Client: The target is a DUF3243 domain-containing protein from Bacillaceae, and the sequence may be one domain of it. The binder is an 84-residue minibinder.
Target sequence: MSVLDNWDQWKGFLGERLNAADSKGLDGNSINEMAYRIGDYLANEVEARNPEERVLADLWKVADEQEQHTIANLMLKIVQHK
Starting binder: HKDEEEIQELIEETEELLEEIQEELDKTSAAIAANGGGDGARLARLLLRLLTLIVMYWTTKFIVEILKAIKEPVKKRREAAASQ

Modelled complex:
Amino acid sequence: MSVLDNWDQWKGFLGERLNAADSKGLDGNSINEMAYRIGDYLANEVEARNPEERVLADLWKVADEQEQHTIANLMLKIVQHK
Amino acid sequence: HKDEEEIQELIEETEELLEEIQEELDKTSAAIAANGGGDGARLARLLLRLLTLIVMYWTTKFIVEILKAIKEPVKKRREAAASQ
Repeated sequence: MSVLDNWDQWKGFLGERLNAADSKGLDGNSINEMAYRIGDYLANEVEARNPEERVLADLWKVADEQEQHTIANLMLKIVQHK
Repeated sequence: HKDEEEIQELIEETEELLEEIQEELDKTSAAIAANGGGDGARLARLLLRLLTLIVMYWTTKFIVEILKAIKEPVKKRREAAASQ
């Protein structure tokens, strides 16, 4: 069964994984700061494999630091809201 | 090794979802190309689906990388403990 056919199921699937990550290993870093660092990593150190990754990297690179934190925070918030 | 194995399973499940999203993105892109300048209502629906899939792809990709980042510190803590 594909979670892609139900937005709420997709949110639930990822929300569970985010909660697991949050509970297991922050080591003094907030999950929000980790997401910001991952955005930087994806944009600057990973070669895009497809157009979707390229678009994300390009969006990140035109953003300033505050906008980058906002992008990362929205990625987390969208799977955390009911 | 229990925490590391659990995290690895979550990574694999989430990567499978990424592959499903990529397949749907490829199908949607092909449908848009086939529609061309044709039915405007159909094009609008396909563009909305494409946007939805792109958001799903980006969010899923962030979660996969978060899980991988958590796995590496768990592995390092386990290796440090074993070397004592």
What does the site look like?

Consultant: It is mostly helical, with a broad nonpolar surface that includes the target's Trp10, Leu14, Leu18, Ala35, Ile38, Leu42, Leu56 and Met75. Charged residues lie around it: Arg17 and Lys24 are basic, while Asp27, Glu52 and Glu53 are acidic. The binder meets it with two helices, the first through residues 3 to 25 and the second through residues 52 to 77. Every structure and every ranking we discuss is a model's computation; no assay has measured any of it.

Client: The first trial is Arg77 to Val, near the end of the binder's second helix. What does Arg77 do, and is the variant a stronger or weaker binder than the current lead, the starting design?

Consultant: Arg77 forms a salt bridge with the target's Asp27. The variant is predicted to be neither stronger nor weaker, so the starting design stays the lead. Val77 has no steady contact with the target. That salt bridge probably contributes little, perhaps because it sits at the edge of the interface.

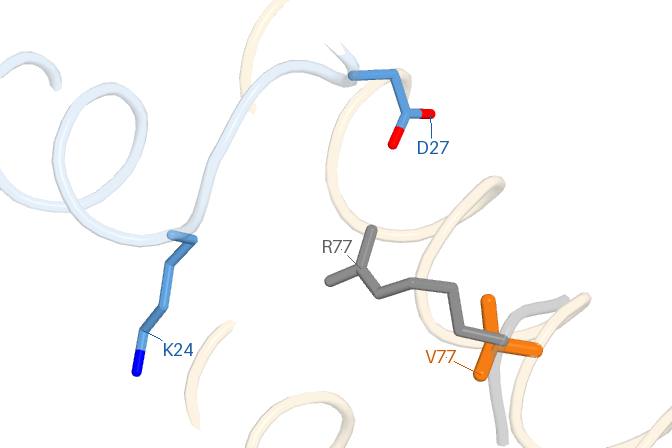
Arg77 to Val in close-up, with the old side chain gray, the new one orange and the target's Lys24 and Asp27 blue. The close-ups each come from a single predicted structure, whose polar contacts are dashed; the description keeps to bonds found in a majority of the models.

Client: Next trial: Pro73 to Met, one turn earlier on the same helix. Is it expected to enhance or reduce affinity?

Consultant: Pro73 only grazes the target's Asp27. The edit is expected to be enhancing, and Met73 is carried forward. The new side chain lies against the target's Met34, and binder residues Ile7 and Leu10 both gain contact with Ala21. Arg77 loses its salt bridge in the same model. A likely reason for the gain is that a long nonpolar side chain suits the nonpolar Met34.

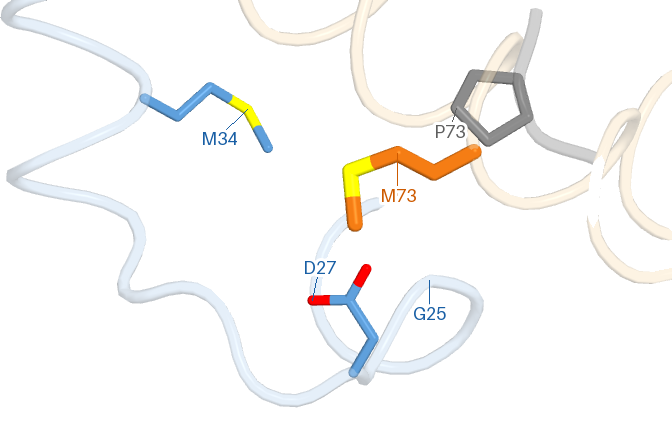
Pro73 to Met, with the target's Gly25, Asp27 and Met34.

Client: Now Thr14 to Glu, on the binder's first helix. How well does the binder bind after that edit?

Consultant: Thr14 sits close to the target's Phe13, Leu14 and Arg17 but makes little contact. With Glu there, binding is predicted to be poorer than before, so Thr14 stays. Glu14 does form a salt bridge with Arg17 and touches Phe13. Meanwhile, the binder's Leu17 loses Val3 and Leu4, and Ile7 loses Ala21. The new charge pair seems not to repay those nonpolar losses.

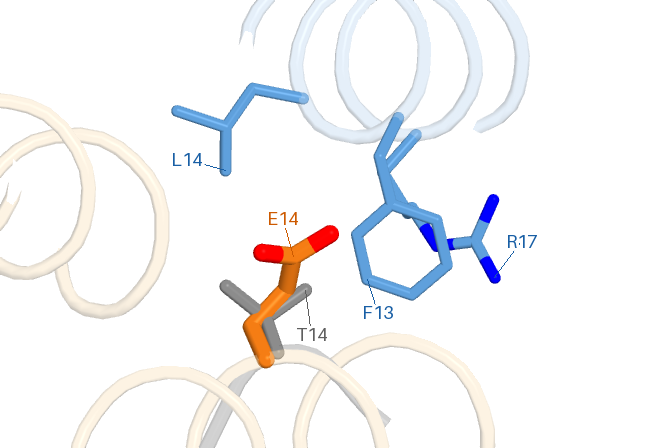
Thr14 to Glu, beside the target's Phe13, Leu14 and Arg17.

Client: The next trial pairs Glu20 to Leu on helix 1 with Phe62 to Trp on helix 2. Is the pair harmful or helpful to the complex?

Consultant: Glu20 merely brushes the target's Ser2 and Leu4. Phe62 is far busier, packed against Gly39, Leu42, Leu56, Trp60, Ala72 and Met75. The prediction is neither harmful nor helpful, and the current lead is unchanged. Leu20 still does little. Trp62 keeps most of the old contacts and adds a hydrogen bond to the backbone of Ala35, but the binder's Tyr57 loses its bond to Asn50. Gains and losses may cancel, though the pair can't be split.

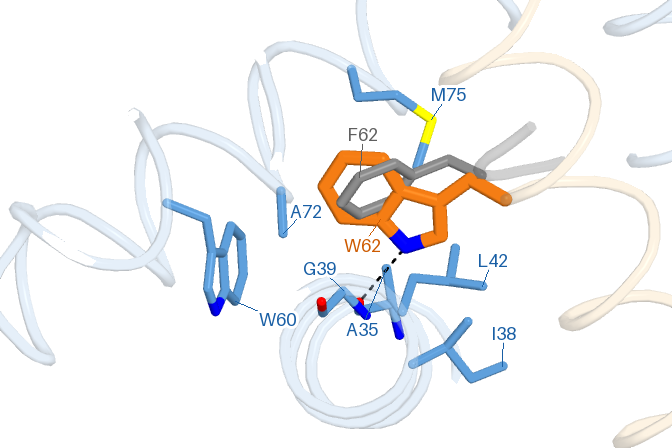
Phe62 to Trp, among the target's Ala35, Ile38, Gly39, Leu42, Trp60, Ala72 and Met75.

Client: Another pair on helix 2: Tyr57 to Asn and Ile66 to Leu. Does this variant retain less affinity than the current lead?

Consultant: Tyr57 hydrogen-bonds to the target's Asn50 and Glu53 and lies against Glu52 and Glu53. Ile66 packs on Ile31 and Ala35. The variant is predicted to retain the same affinity, so neither edit is kept. Asn57 holds only the Glu53 side of the old network, and the neighboring Trp58 loses its hydrogen bond to Glu52's backbone. Leu66 reaches Leu18, Ile31, Met34 and Ile38. Its wider nonpolar contact may offset the polar losses.

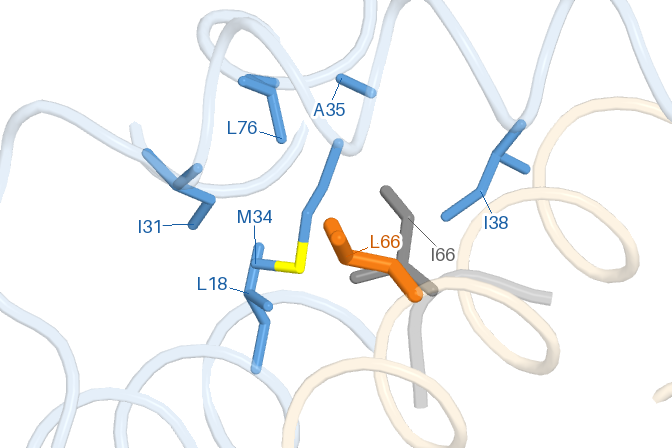
Ile66 to Leu, facing the target's Leu18, Ile31, Met34, Ala35, Ile38 and Leu76.

Client: Next, Leu17 to Ile on helix 1, together with Arg77 to His. Stronger or weaker than the current lead?

Consultant: Leu17 fits among the target's Val3, Leu4, Phe13 and Leu14, while Arg77 now hydrogen-bonds to the backbone of Gly25. The double variant is predicted to be weaker and is dropped. Ile17 touches only Phe13, and His77 has no steady contact. Both Leu and Ile are nonpolar, so the difference at 17 is probably one of shape and reach. The trial doesn't show how much each edit costs.

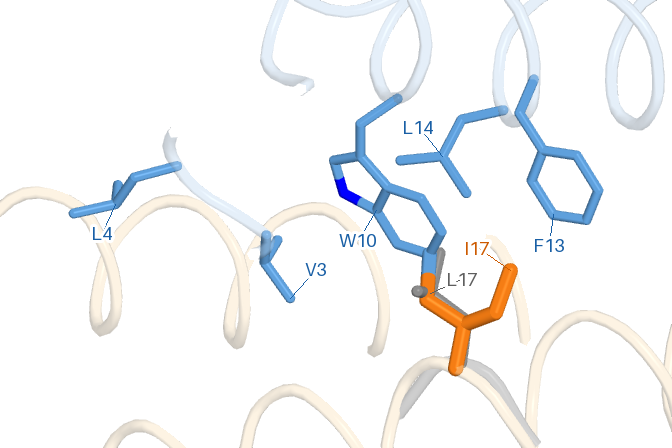
Leu17 to Ile, near the target's Val3, Leu4, Trp10, Phe13 and Leu14.

Client: Now a single edit on helix 2, Thr59 to Ile. Enhancing or reducing?

Consultant: Thr59 packs on the target's Trp10 and Met75. The edit is expected to be enhancing, and Ile59 joins the current lead. The new side chain keeps both contacts and adds Ile78. Trading a hydroxyl for more nonpolar surface probably suits these nonpolar neighbors better.

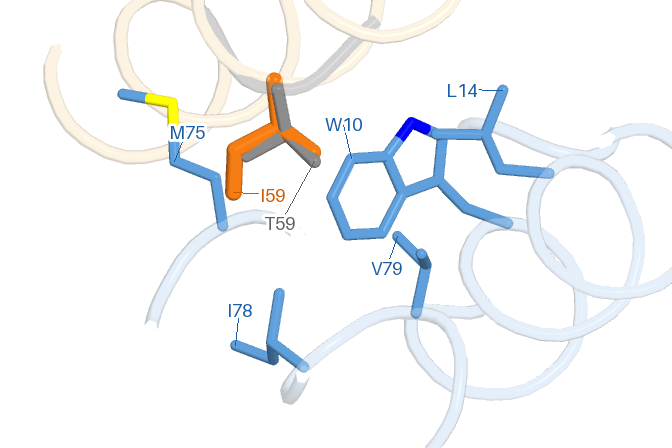
Thr59 to Ile, with the target's Trp10, Leu14, Met75, Ile78 and Val79.

Client: Phe62 comes up again, this time to Leu, along with Arg77 to Lys. How well does the binder bind after these edits?

Consultant: Phe62 packs on the target's Ala35, Gly39, Leu42, Ala72 and Met75, and Arg77 hydrogen-bonds to the backbones of Lys24 and Gly25. The variant is predicted to bind about as well as before, so the lead stands. Leu62 touches Ala35, Ile38 and Met75, and Lys77 keeps the bond to Gly25's backbone. Leu is smaller than Phe but still nonpolar, which may be why the site tolerates it.

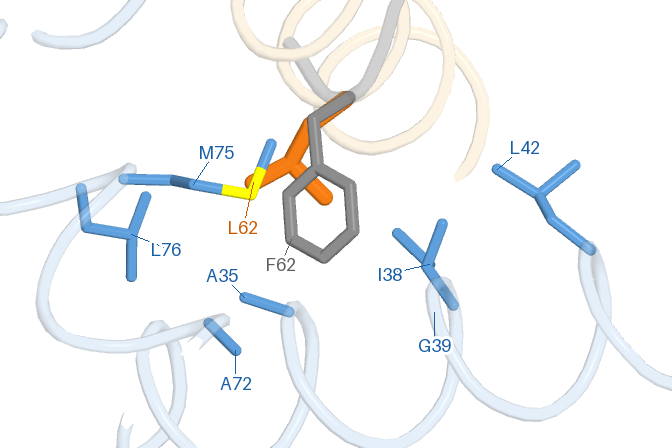
Phe62 to Leu, with the target's Ala35, Ile38, Gly39, Leu42, Ala72, Met75 and Leu76.

Client: The next trial joins Met56 to Lys, near the start of helix 2, with Leu67 to Ile further along. Harmful or helpful?

Consultant: Met56 packs on the target's Leu4, Trp7 and Trp10. Leu67 is near Arg17, Leu18 and Ala21 with little real contact. The pair is predicted to be helpful, and both edits are carried forward. Lys56 still lies along Trp7 and Trp10 and adds a hydrogen bond to Leu4's backbone, while Ile67 now packs firmly on Arg17, Leu18 and Ala21. The long Lys chain can plausibly serve both nonpolar and polar partners, but the gain can't be assigned to either edit.

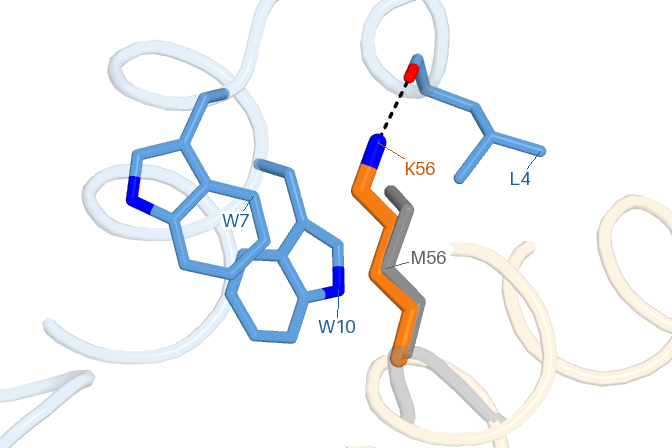
Met56 to Lys, beside the target's Leu4, Trp7 and Trp10.

Client: Back on helix 1, Glu13 to Leu and Gln22 to Ser are tried together. Does this variant retain less affinity than the current lead?

Consultant: Glu13 holds a salt bridge with the target's Arg17, and Gln22 hydrogen-bonds to Asn50. Yes, the variant is predicted to retain less, and the lead is unchanged. Leu13 turns to Phe13, while Ser22 bonds to Glu52 instead. Losing a negative charge opposite Arg17 is a likely part of the cost, though Ser22 may share the blame.

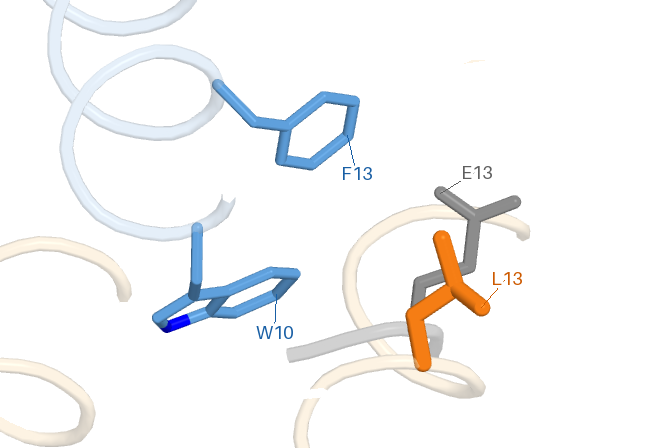
Glu13 to Leu, with the old binder laid onto the new pose and the target's Trp10 and Phe13 shown.

Client: Now Lys56 to Met, which restores the earlier residue, plus Ile66 to Phe. Stronger or weaker?

Consultant: Lys56 has the contacts just described: both tryptophans and Leu4's backbone. Ile66 packs on the target's Ile31, Ala35 and Ile38. The variant is predicted to be weaker, so both edits are discarded. Phe66 actually touches more, adding Leu18, Leu26, Met34 and Leu76. But Met56 lacks the hydrogen bond, and the binder's Tyr57 loses its own to Asn50. The lost polar contacts may outweigh the extra nonpolar ones.

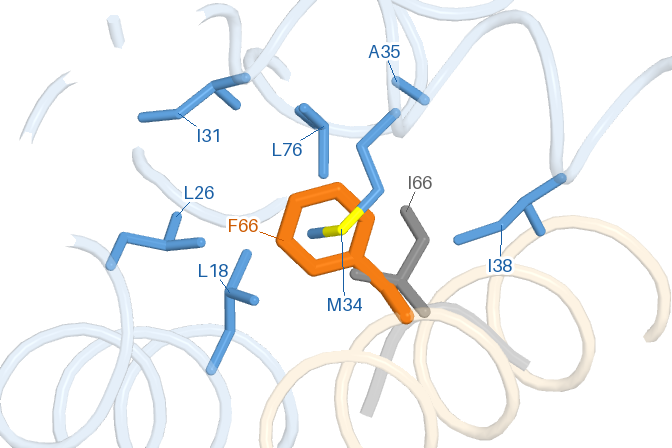
Ile66 to Phe, amid the target's Leu18, Leu26, Ile31, Met34, Ala35, Ile38 and Leu76.

Client: Position 56 once more, Lys to Leu, with Arg77 to His. Enhancing or reducing?

Consultant: Lys56 is doing the same work as before, and Arg77 bonds to the backbone of the target's Gly25. The pair is expected to be strongly reducing, and the lead stays. Leu56 still packs on Trp7 and Trp10 but has no polar group to reach Leu4's backbone. His77 now touches Leu26, and nearby Met73 and Val74 each lose a contact. The missing hydrogen bonds probably contribute, but the contacts don't fully account for so large a drop.

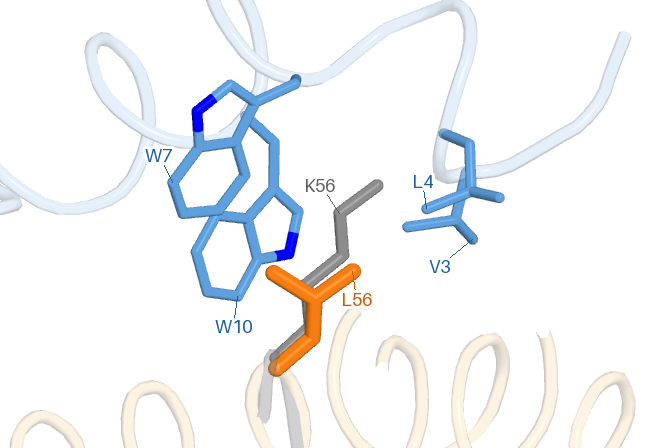
Lys56 to Leu, with the target's Val3, Leu4, Trp7 and Trp10.

Client: Next is a lone edit on helix 1, Glu19 to Asp. How well does the binder bind after it?

Consultant: Glu19 has no steady contact with the target. The variant is predicted to bind about as well as before, and Glu19 is kept. Asp19 makes no steady contact either. It keeps the same charge on a slightly shorter side chain, so little change is unsurprising.

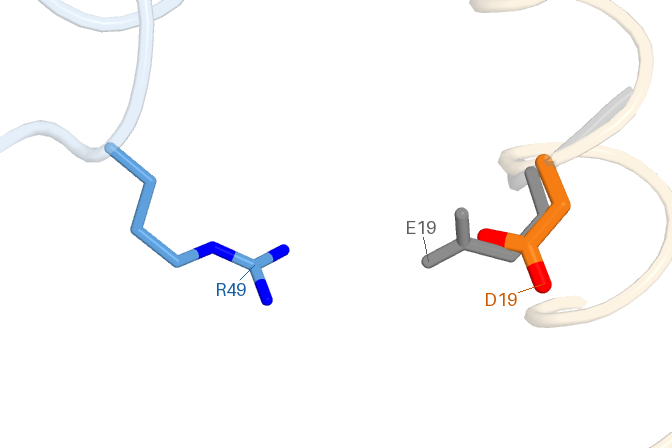
Glu19 to Asp, with the target's Arg49.

Client: Now Gln22 to Arg on helix 1 and Lys61 to Thr on helix 2. Harmful or helpful?

Consultant: Gln22 hydrogen-bonds to the target's Asn50. Lys61 packs on Leu42 and forms a salt bridge with Glu53. The pair is predicted to be helpful, and both edits enter the current lead. Arg22 forms a salt bridge with Glu52, whereas Thr61 hardly meets Leu42 and gives up the one to Glu53. A positive charge at 22 plausibly suits the acidic Glu52, but the two edits aren't separated.

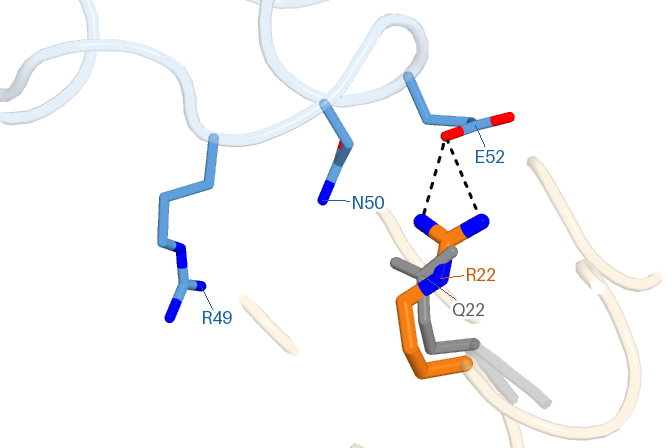
Gln22 to Arg, near the target's Arg49, Asn50 and Glu52.

Client: Two neighbors on helix 2 change next: Tyr57 to Thr and Trp58 to Lys. Does the variant retain less affinity?

Consultant: Tyr57 hydrogen-bonds to the target's Asn50 and Glu53 and packs around them and Glu52. Trp58 bonds to Glu52's backbone and covers Val55 and Leu56. Yes, the variant is predicted to retain far less, and the lead is unchanged. The model can't place the altered binder reliably, so there are no new contacts to read. Removing two large aromatic side chains at once is the likely cause.

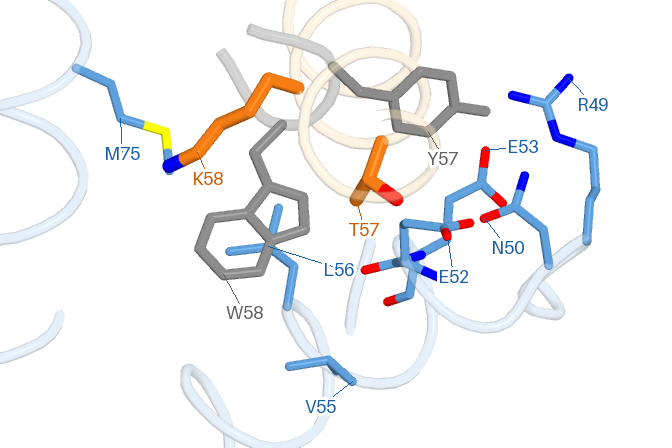
Tyr57 to Thr and Trp58 to Lys, laid onto the earlier design's pose, with the target's Arg49, Asn50, Glu52, Glu53, Val55, Leu56 and Met75.

Client: Then Ile59 to Leu with Ile67 to Leu. Stronger or weaker?

Consultant: Ile59 packs on the target's Trp10, Met75 and Ile78, and Ile67 on Arg17, Leu18 and Ala21. The variant is predicted to be far weaker, so both isoleucines stay. Leu59 touches the same three residues, but Leu67 keeps only Arg17, and the binder's Thr14 loses Leu14 and Arg17. The side chains' shape may matter here, yet these contacts don't explain the size of the fall.

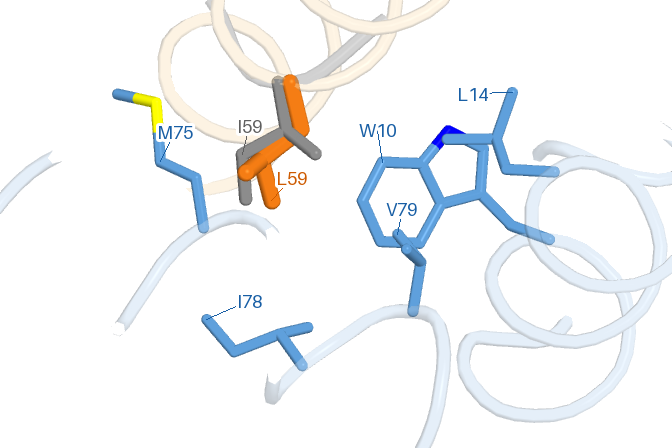
Ile59 to Leu, with the target's Trp10, Leu14, Met75, Ile78 and Val79.

Client: And Leu17 to Lys with Ile59 to His?

Consultant: Leu17 packs on the target's Leu4, Phe13 and Leu14, and Ile59 on Trp10, Met75 and Ile78. The pair is expected to be strongly reducing, and it is rejected. Again the model gives no dependable placement, so the new contacts are unknown. Putting polar side chains at two nonpolar contacts is the probable reason.

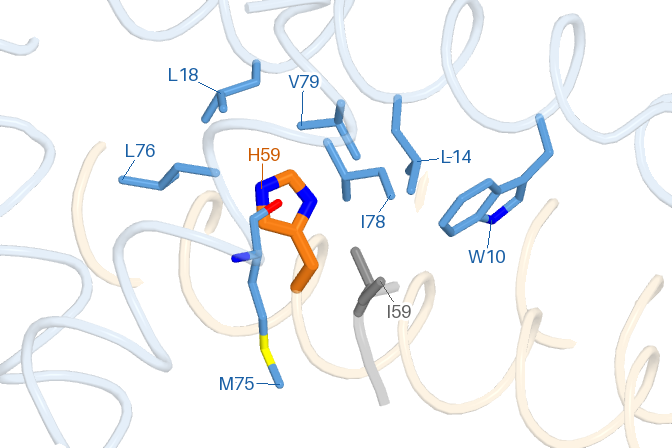
Ile59 to His, laid onto the earlier design's pose, with the target's Trp10, Leu14, Leu18, Met75, Leu76, Ile78 and Val79.

Client: Which design is the overall best?

Consultant: The one that gained Arg22 and Thr61. It also carries Lys56, Ile59, Ile67 and Met73, and it is predicted to bind far better than the starting design, with a confidently modelled interface.
Final binder: HKDEEEIQELIEETEELLEEIREELDKTSAAIAANGGGDGARLARLLLRLLTLIVKYWITTFIVEIIKAIKEMVKKRREAAASQ

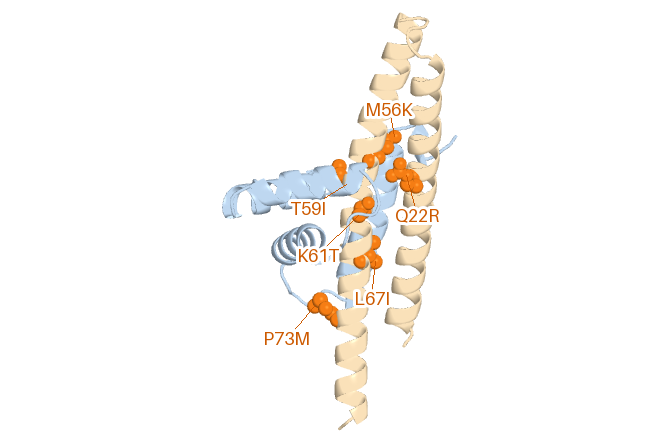
The whole final complex, with the target pale blue, the binder pale orange and the side chains that differ from the start as orange spheres.

Client: So what does this target want from a binder?

Consultant: The predictions favor a nonpolar core on helix 2, flanked by well-placed polar contacts. The clearest lessons come from single edits: Ile beats Thr at 59, Met beats Pro at 73, and Thr beats Glu at 14. Leu17 also looks worth keeping, since Ile and Lys both appear in losing pairs. Position 62 needs a large nonpolar side chain, but Phe, Trp and Leu all seem acceptable. At 66, Ile or Leu looks safer than Phe.

Other preferences are less certain because the edits came in pairs. They favor Lys at 56, along the target's tryptophans, Ile at 67, Glu at 13 facing Arg17, and Arg at 22 facing Glu52. Tyr57 and Trp58 shouldn't be stripped away together, although Asn at 57 is tolerated alongside Leu66. Positions 19 and 77 look more forgiving, with doubt remaining over His77. Above all, avoid polar side chains at 59 and probably at 17, and don't assume that an added contact or salt bridge means better predicted binding.